Side-chain substitutions in a minibinder against an SMI1/KNR4 family protein

The target is an SMI1/KNR4 family protein from Streptomycetaceae.

Target sequence: MMSEVERVLPGLHAHRRTRARGIDWRCLEEALGVVFPDDYKELAGFYPAFEVCDFFRVGGPRPGGERAFLDSILSDLEDLQESYDAEMTTYRPHPAPEDGGLLPWGESSSGDRYYWRIEDQRPVAIVTGSRSDDFWEFPGSLSEFLAAWLGGTVQPTGQPTMEQLGGARYLVFGP

Starting binder sequence: SRRRRLERFYKKYLRRYSRFAENIRNPERKKEYEEFIKILKSIDFENLTPKEFLKLFYDIYFDMFLKR

Here is the predicted structure of the unmutated complex.
Amino acid sequence: MMSEVERVLPGLHAHRRTRARGIDWRCLEEALGVVFPDDYKELAGFYPAFEVCDFFRVGGPRPGGERAFLDSILSDLEDLQESYDAEMTTYRPHPAPEDGGLLPWGESSSGDRYYWRIEDQRPVAIVTGSRSDDFWEFPGSLSEFLAAWLGGTVQPTGQPTMEQLGGARYLVFGP
Amino acid sequence: SRRRRLERFYKKYLRRYSRFAENIRNPERKKEYEEFIKILKSIDFENLTPKEFLKLFYDIYFDMFLKR
Repeated sequence: MMSEVERVLPGLHAHRRTRARGIDWRCLEEALGVVFPDDYKELAGFYPAFEVCDFFRVGGPRPGGERAFLDSILSDLEDLQESYDAEMTTYRPHPAPEDGGLLPWGESSSGDRYYWRIEDQRPVAIVTGSRSDDFWEFPGSLSEFLAAWLGGTVQPTGQPTMEQLGGARYLVFGP
Repeated sequence: SRRRRLERFYKKYLRRYSRFAENIRNPERKKEYEEFIKILKSIDFENLTPKEFLKLFYDIYFDMFLKR
């Protein structure tokens, strides 16, 4: 859960709300055919969006911003469909006919995208997609992935190293 | 269809970078990032393979943002 992320991003806990934001999860889950995981709901509900290492952003929908969030996801899914149609990847956007489609949760300033792989409407893994469609999979939750990557125990293919990024740090942007 | 494939990559990355730029709140960082996008728009892609294009993209990004 988010305590693992707080361990690798000191001071993030001070930005945690005491009460979750009123996000319309049912609307989003019905539109996308997914059950969002508890750690993502904790992240979106209790924390402001944050940018890590001046490189990638993590954040969820805002109350009243569910349409904009959905539109952004659908745009990312169209891009993945284009990569699949061009035979650059074997991953399909969620929903996929044989299950195992990808659903985005994050992006980087170098054009990378970060996803869940979805089975039975639930996230079962993290998948990173580099700007050149080099895909890499982490068999854990979003919070476990963030802790592992920022803590230096995994190196996703096609992503800069923590040394290249100047070490783990973050900036929140929003109340 | 190499030309069409490269044009799709170009459009894909411009959409990603433009969307990222819209959400940058720090004016100095936004200006730097918009300059990056401007440089990308100036690249003549006609004589590049997809691999050369992607390497050039990353080299520019690395020089501007990661080499510190």

All structures here are computed, and every statement about binding is a prediction drawn from a modeled interface rather than a measurement.

In the Lys55→Asp variant, predicted recognition of the target is greatly improved over the starting design. Lys55, in the binder's third helix, has no steady target contact, whereas aspartate forms a salt bridge with target Arg131. Reversing the charge beside an arginine plausibly turns repulsion into attraction. Binder Tyr58 also gains packing and a backbone hydrogen bond at target Ser110, and binder Pro50 meets target Met88. Asp55 is carried forward.

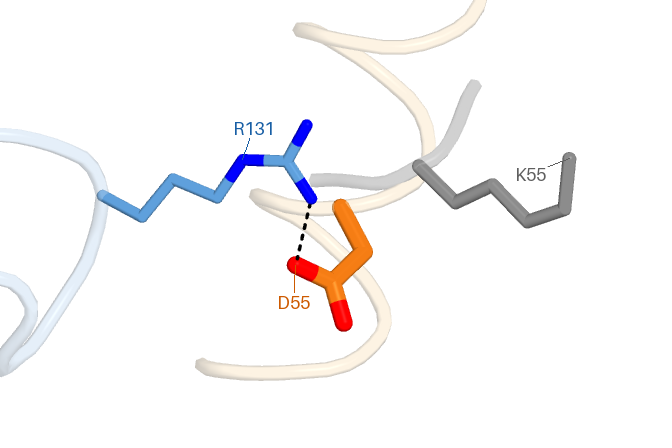
Lys55→Asp beside target Arg131, with the old side chain in gray, the new one in orange and target residues in blue. In every panel, a dashed line is a polar contact in that particular model; a bond that most other predictions lack is treated as absent in the text.

Following Arg16→Lys + Tyr33→Gln + Asp55→Lys + Tyr58→Phe, predicted affinity decreases sharply relative to the best design so far. No reliable pose emerges. Before the change, Arg16, Tyr33 and Tyr58 all hydrogen-bond to the target backbone, at Gly111, Ser109, and Ser110 and Arg131, respectively, while Asp55 pairs with target Arg131. Several polar anchors are disturbed together, so their shares in the loss cannot be separated.

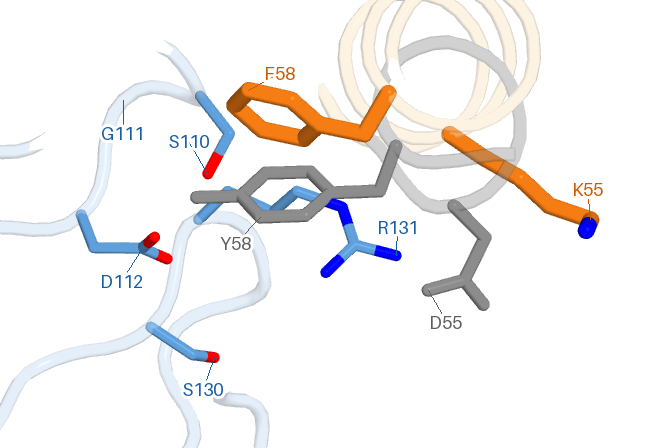
Tyr58→Phe and Asp55→Lys with target Ser110, Gly111, Asp112, Ser130 and Arg131.

If Arg25→Pro is engineered into the binder, the target is expected to find it a much looser partner. Arg25, in the loop after the first helix, rests against target Phe173; proline lies against target Glu51 and Leu171 instead. The salt bridge from binder Arg29 to target Glu51 disappears. A rigid proline may constrain this loop unfavorably, and it lacks the reach of arginine.

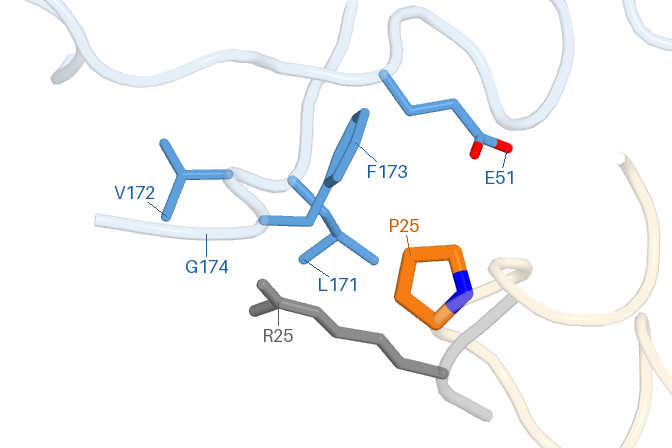
Arg25→Pro with target Glu51, Leu171, Val172, Phe173 and Gly174.

Carrying Phe9→Ile, the binder is predicted to be weaker than the best design so far. Phe9, in the first helix, covers target Ala86 and Met88, but isoleucine reaches only Met88. Binder Pro50 also loses Met88, and binder Tyr58 loses its hydrogen bond to target Ser110. The smaller, branched side chain probably fills this nonpolar patch less well than a flat ring.

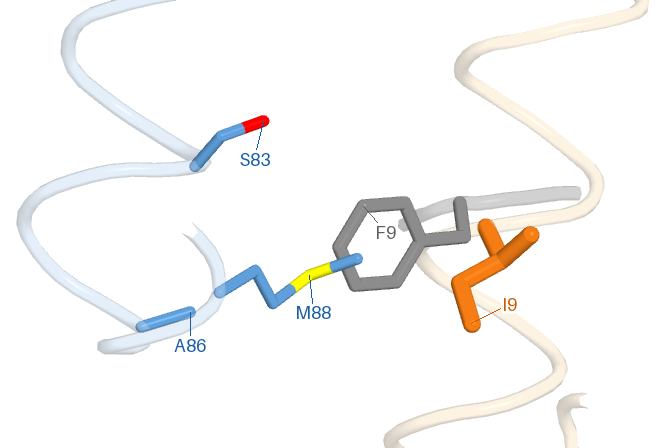
Phe9→Ile with target Ser83, Ala86 and Met88.

Following Arg16→Leu, modeled binding is greatly reduced. The variant cannot be placed on the target with confidence. Arg16, in the first helix, hydrogen-bonds to the backbone of target Gly111 and lies against target Arg113, despite their like charges. Leucine removes that repulsion but cannot supply the hydrogen bond, which suggests that the long polar side chain is worth its electrostatic cost.

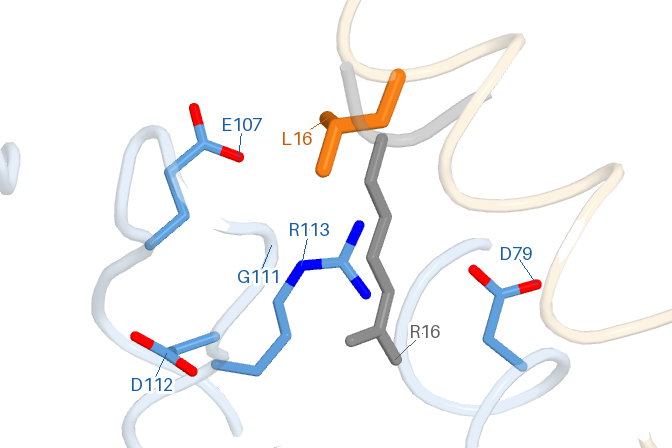
Arg16→Leu, laid onto the earlier design's pose, with target Asp79, Glu107, Gly111, Asp112 and Arg113.

In the Tyr13→Trp variant, predicted recognition is far poorer than in the best design so far. Tyr13, in the first helix, only grazes target Gly111 and Arg131, and tryptophan presses against both. Elsewhere, however, binder Phe9 loses target Ala86, Pro50 loses target Met88, and Tyr58 loses its hydrogen bond to target Ser110. The larger ring seems to gain contact at its neighbors' expense.

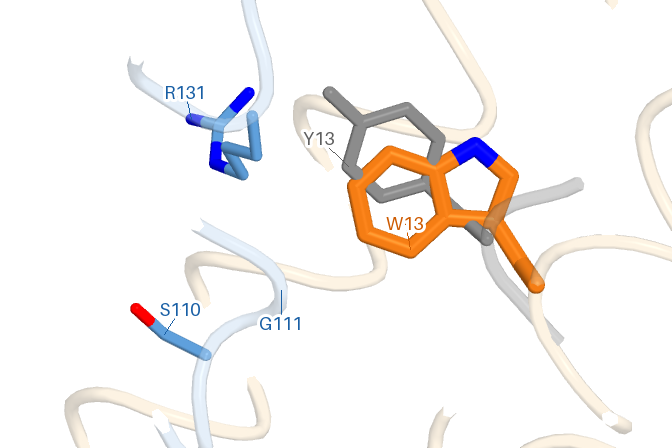
Tyr13→Trp with target Ser110, Gly111 and Arg131.

With Phe9→Tyr, computed affinity falls steeply against the best design so far. Tyrosine retains target Met88 and adds a hydrogen bond to target Asp133, but gives up target Ala86, while binder Tyr58 parts from target Ser110. Accommodating the hydroxyl may displace the ring. Both replacements of Phe9 lose Ala86, pointing to a preference for the plain phenyl group.

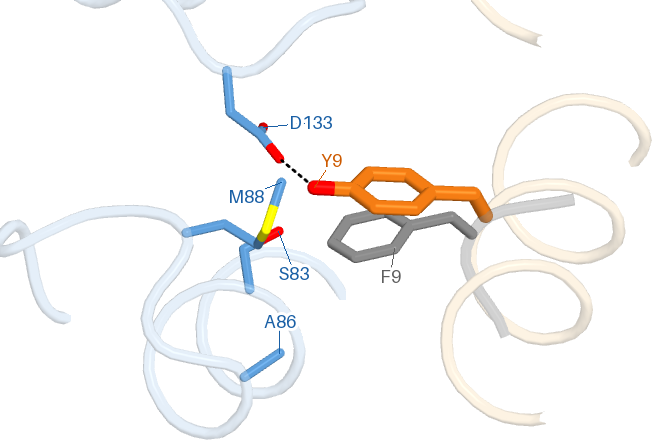
Phe9→Tyr with target Ser83, Ala86, Met88 and Asp133.

Introducing Phe20→Trp gives the target a partner that is predicted to be tighter. Phe20, in the first helix, lies against target Arg57, Glu107, Ser108 and Ser109 and makes a backbone hydrogen bond to Arg57. Tryptophan preserves all of this and extends to target Glu51, Phe55 and Phe56. The indole apparently fills spare room on these strands, outweighing the loss of the salt bridge between binder Arg29 and target Glu51. Trp20 is carried forward.

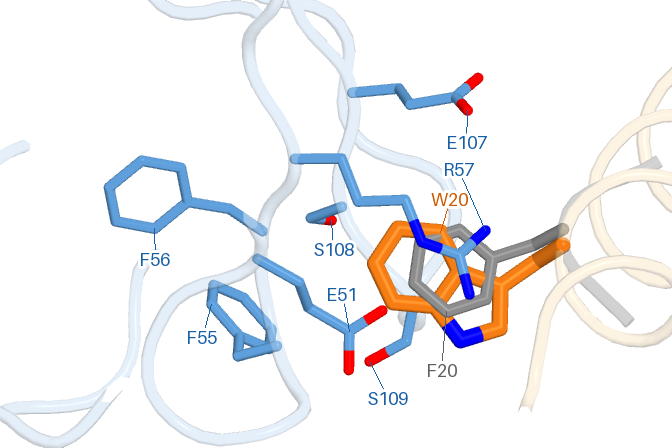
Phe20→Trp with target Glu51, Phe55, Phe56, Arg57, Glu107, Ser108 and Ser109.

Carrying Leu66→Trp, the binder is probably much weaker than the best design so far, according to the model. Leu66, near the end of the third helix, sits on target Pro160. Tryptophan leaves that residue for target Phe55 and Leu165, and binder Tyr61 loses its own contact with Phe55. Binder Tyr58 also stops packing against target Asp112. The bulky ring may compete for surface that is already occupied.

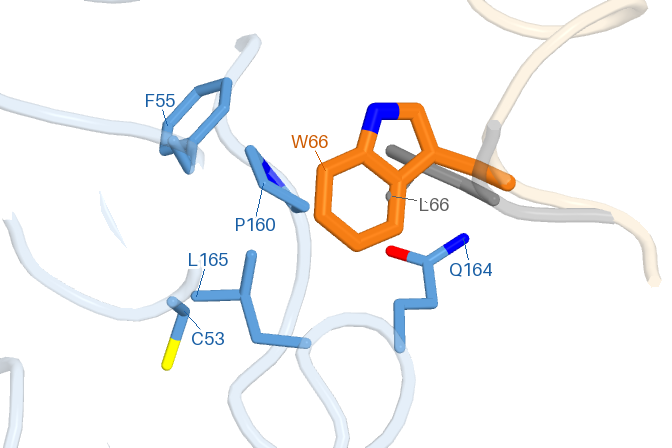
Leu66→Trp with target Cys53, Phe55, Pro160, Gln164 and Leu165.

After Tyr58→Leu, predicted binding is strongly reduced. From the third helix, Tyr58 hydrogen-bonds to the backbone of target Ser110, Gly111 and Asp112 and to the Asp112 side chain, while packing against Ser110, Asp112 and Arg131. Leucine keeps only the Arg131 contact. The pose shifts, and the salt bridge from binder Asp55 breaks. Tyrosine likely suits this site because its ring provides packing while its hydroxyl satisfies the polar loop.

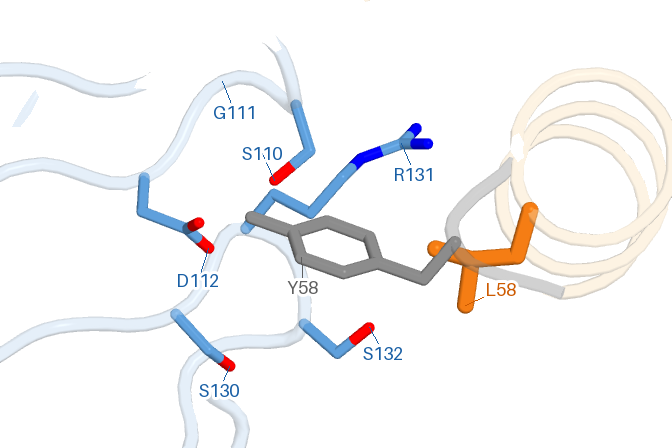
Tyr58→Leu with target Ser110, Gly111, Asp112, Ser130, Arg131 and Ser132.

In the Arg16→Ser variant, modeled recognition is much poorer than in the best design so far. Serine hydrogen-bonds to target Arg113 but does not replace the bond to target Gly111. The binder shifts, losing the Asp55 salt bridge and the hold of Tyr58 on target Ser110. Like leucine, serine removes the like-charge pairing without benefit, so reach to the target backbone appears to matter more.

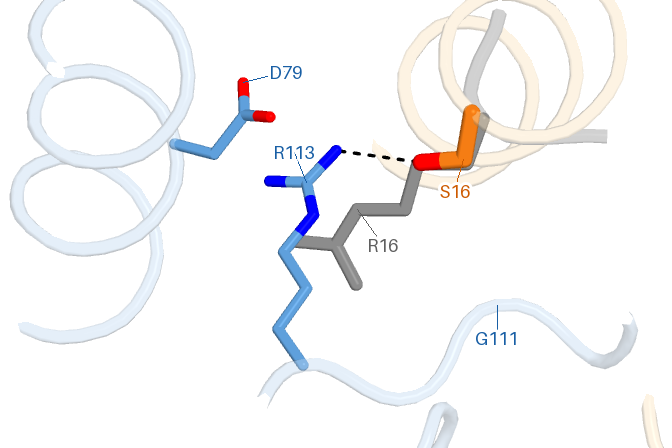
Arg16→Ser with target Asp79, Gly111 and Arg113.

Predicted affinity following Tyr13→Arg drops far below that of the best design so far. Arginine trades the packing on target Gly111 for hydrogen bonds to target Ser83 and the Arg131 backbone, plus a salt bridge with target Asp133. Binder Asp55 meanwhile loses its salt bridge to Arg131. As with tryptophan here, binder Tyr58 loses its hydrogen bond to target Ser110, suggesting that new contacts at position 13 unsettle more valuable ones nearby.

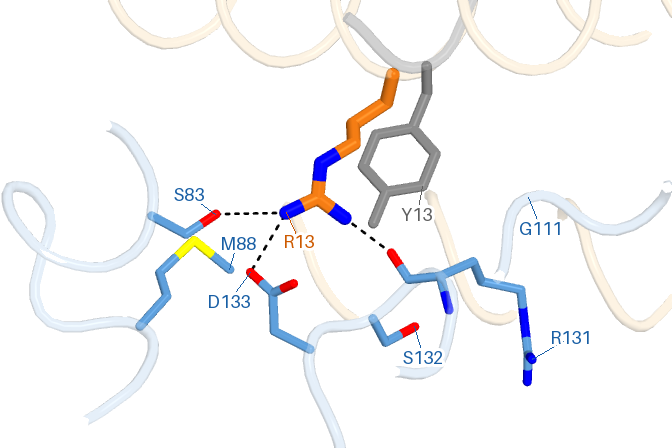
Tyr13→Arg with target Ser83, Met88, Gly111, Arg131, Ser132 and Asp133.

If Arg16→Pro + Asp55→Ser + Phe62→Leu + Leu66→Thr is built in, the target is predicted to find the binder a far looser partner. The model finds no dependable pose. The set removes the side chains that bond to target Gly111 and Arg131 and shortens those near target Gly158 and Pro160. Proline may also distort the first helix. The outcome agrees with the other Arg16 variants, but cannot be assigned to any one substitution.

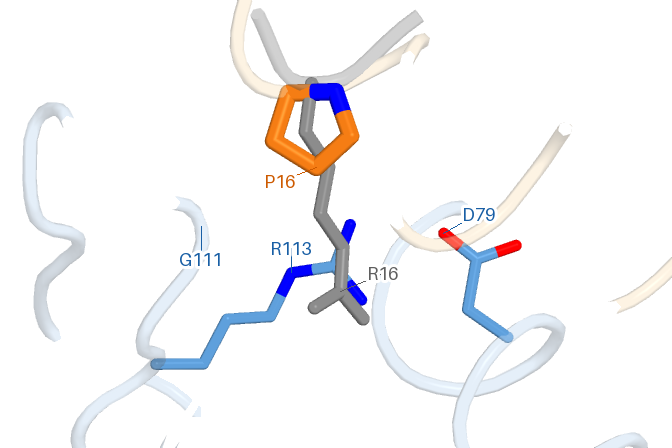
Arg16→Pro with target Asp79, Gly111 and Arg113.

Carrying Asn23→Ile, the design is expected to bind far more weakly than the best design so far. Its placement on the target becomes uncertain. Asn23, at the end of the first helix, only brushes target Arg57 and Phe173, so its contacts do not explain the loss. Asparagine often stabilizes helix ends, and a branched side chain may disturb the turn that follows.

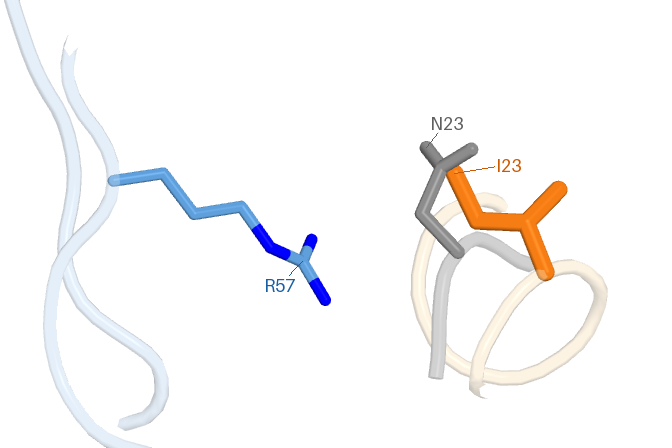
Asn23→Ile, laid onto the earlier design's pose, with target Arg57.

Following Lys12→Met, predicted binding is enhanced. Lys12, in the first helix, packs against target Asp79 without forming a salt bridge. Methionine keeps that contact and adds target Glu82. Although both partners are acidic, this position seems to benefit more from a flexible nonpolar chain lying along the target helix than from a positive charge. Met12 is carried forward.

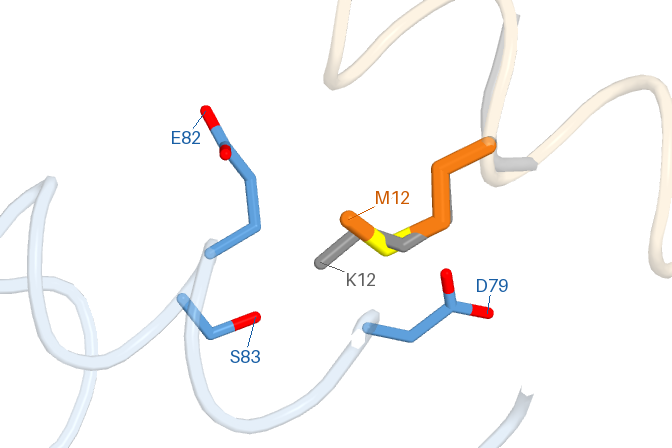
Lys12→Met with target Asp79, Glu82 and Ser83.

In the Arg29→Phe variant, predicted recognition is about equal to that of the best design so far. Both side chains pack against target Asp54 from the binder's second helix. Arg29 has already lost its salt bridge to target Glu51, which may explain why its charge is dispensable. The substitution is not adopted at this step.

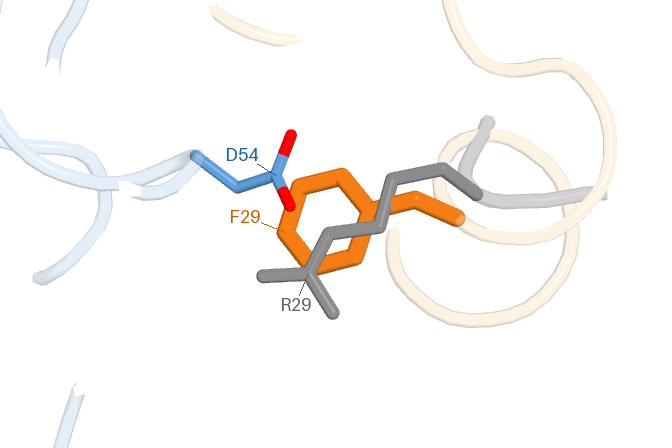
Arg29→Phe with target Asp54.

With the best design so far as reference, computed affinity increases following Arg29→Phe + Leu54→Ile + Tyr61→Phe + Leu66→Ile. Phe29 stays on target Asp54. In the third helix, position 54 moves from target Met88 to Arg131 and Ser132. Phe61 still packs against target Phe55, Ser109 and Ser110, without the hydrogen bond to Ser109, and Ile66 adds target Gln164 to Pro160. Binder Lys51 gains a hydrogen bond to target Ser132, while Asp55 loses its salt bridge. Modest repacking of the third helix may account for the gain, since Arg29→Phe alone is neutral, but no single substitution can be credited. All four are carried forward.

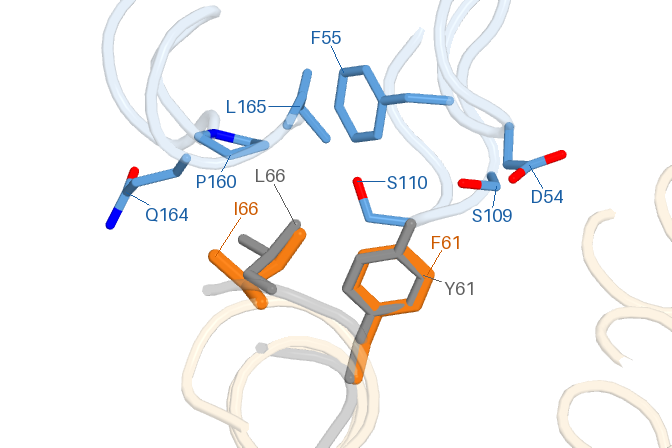
Tyr61→Phe and Leu66→Ile with target Asp54, Phe55, Ser109, Ser110, Pro160, Gln164 and Leu165.

If Arg5→Leu is introduced, the target is expected to find the binder an essentially unchanged partner. Near the start of the first helix, either side chain touches target Ala86, a contact that seems to need only a short stretch of hydrocarbon. Arg5 is retained.

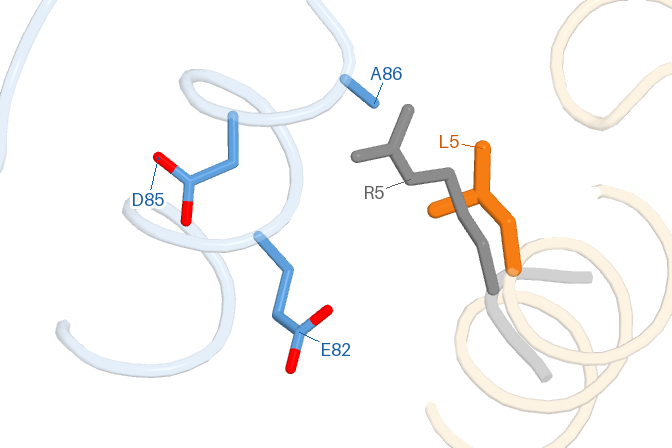
Arg5→Leu with target Glu82, Asp85 and Ala86.

The best design overall carries Lys12→Met + Phe20→Trp + Arg29→Phe + Leu54→Ile + Lys55→Asp + Tyr61→Phe + Leu66→Ile. It has a confidently modeled interface and is predicted to bind far better than the starting design.

Final binder sequence: SRRRRLERFYKMYLRRYSRWAENIRNPEFKKEYEEFIKILKSIDFENLTPKEFIDLFYDIFFDMFIKR

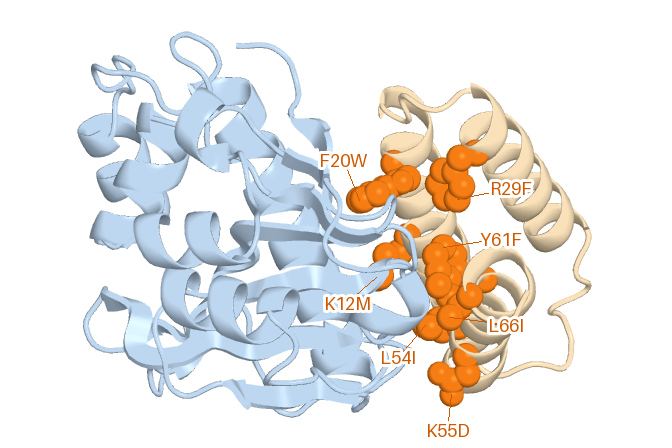
The whole final complex, with the target in pale blue, the binder in pale orange and side chains that differ from the start as orange spheres.

The predictions favor a binder that grips the target's Ser109 to Asp112 segment through hydrogen bonds from Arg16, Tyr58, Tyr17 and Tyr33, with the clearest evidence for the first two. They favor tryptophan at position 20 against target Phe55 to Arg57, phenylalanine at 9 over target Ala86 and Met88, methionine at 12 along the target helix, and a medium aliphatic side chain at 66 on target Pro160. Aspartate is preferred to lysine at 55, although in the final model it hydrogen-bonds to target Ser132 and binder Asp59 supplies the salt bridge to target Arg131. Positions 5 and 29 tolerate the nonpolar replacements tried. The predictions argue against shortening Arg16 or Tyr58, replacing Tyr13 with tryptophan or arginine, adding a bulky ring at 66, and placing isoleucine at 23 or proline at 25. New contacts appear to help only when the central hydrogen bonds and neighboring packing survive.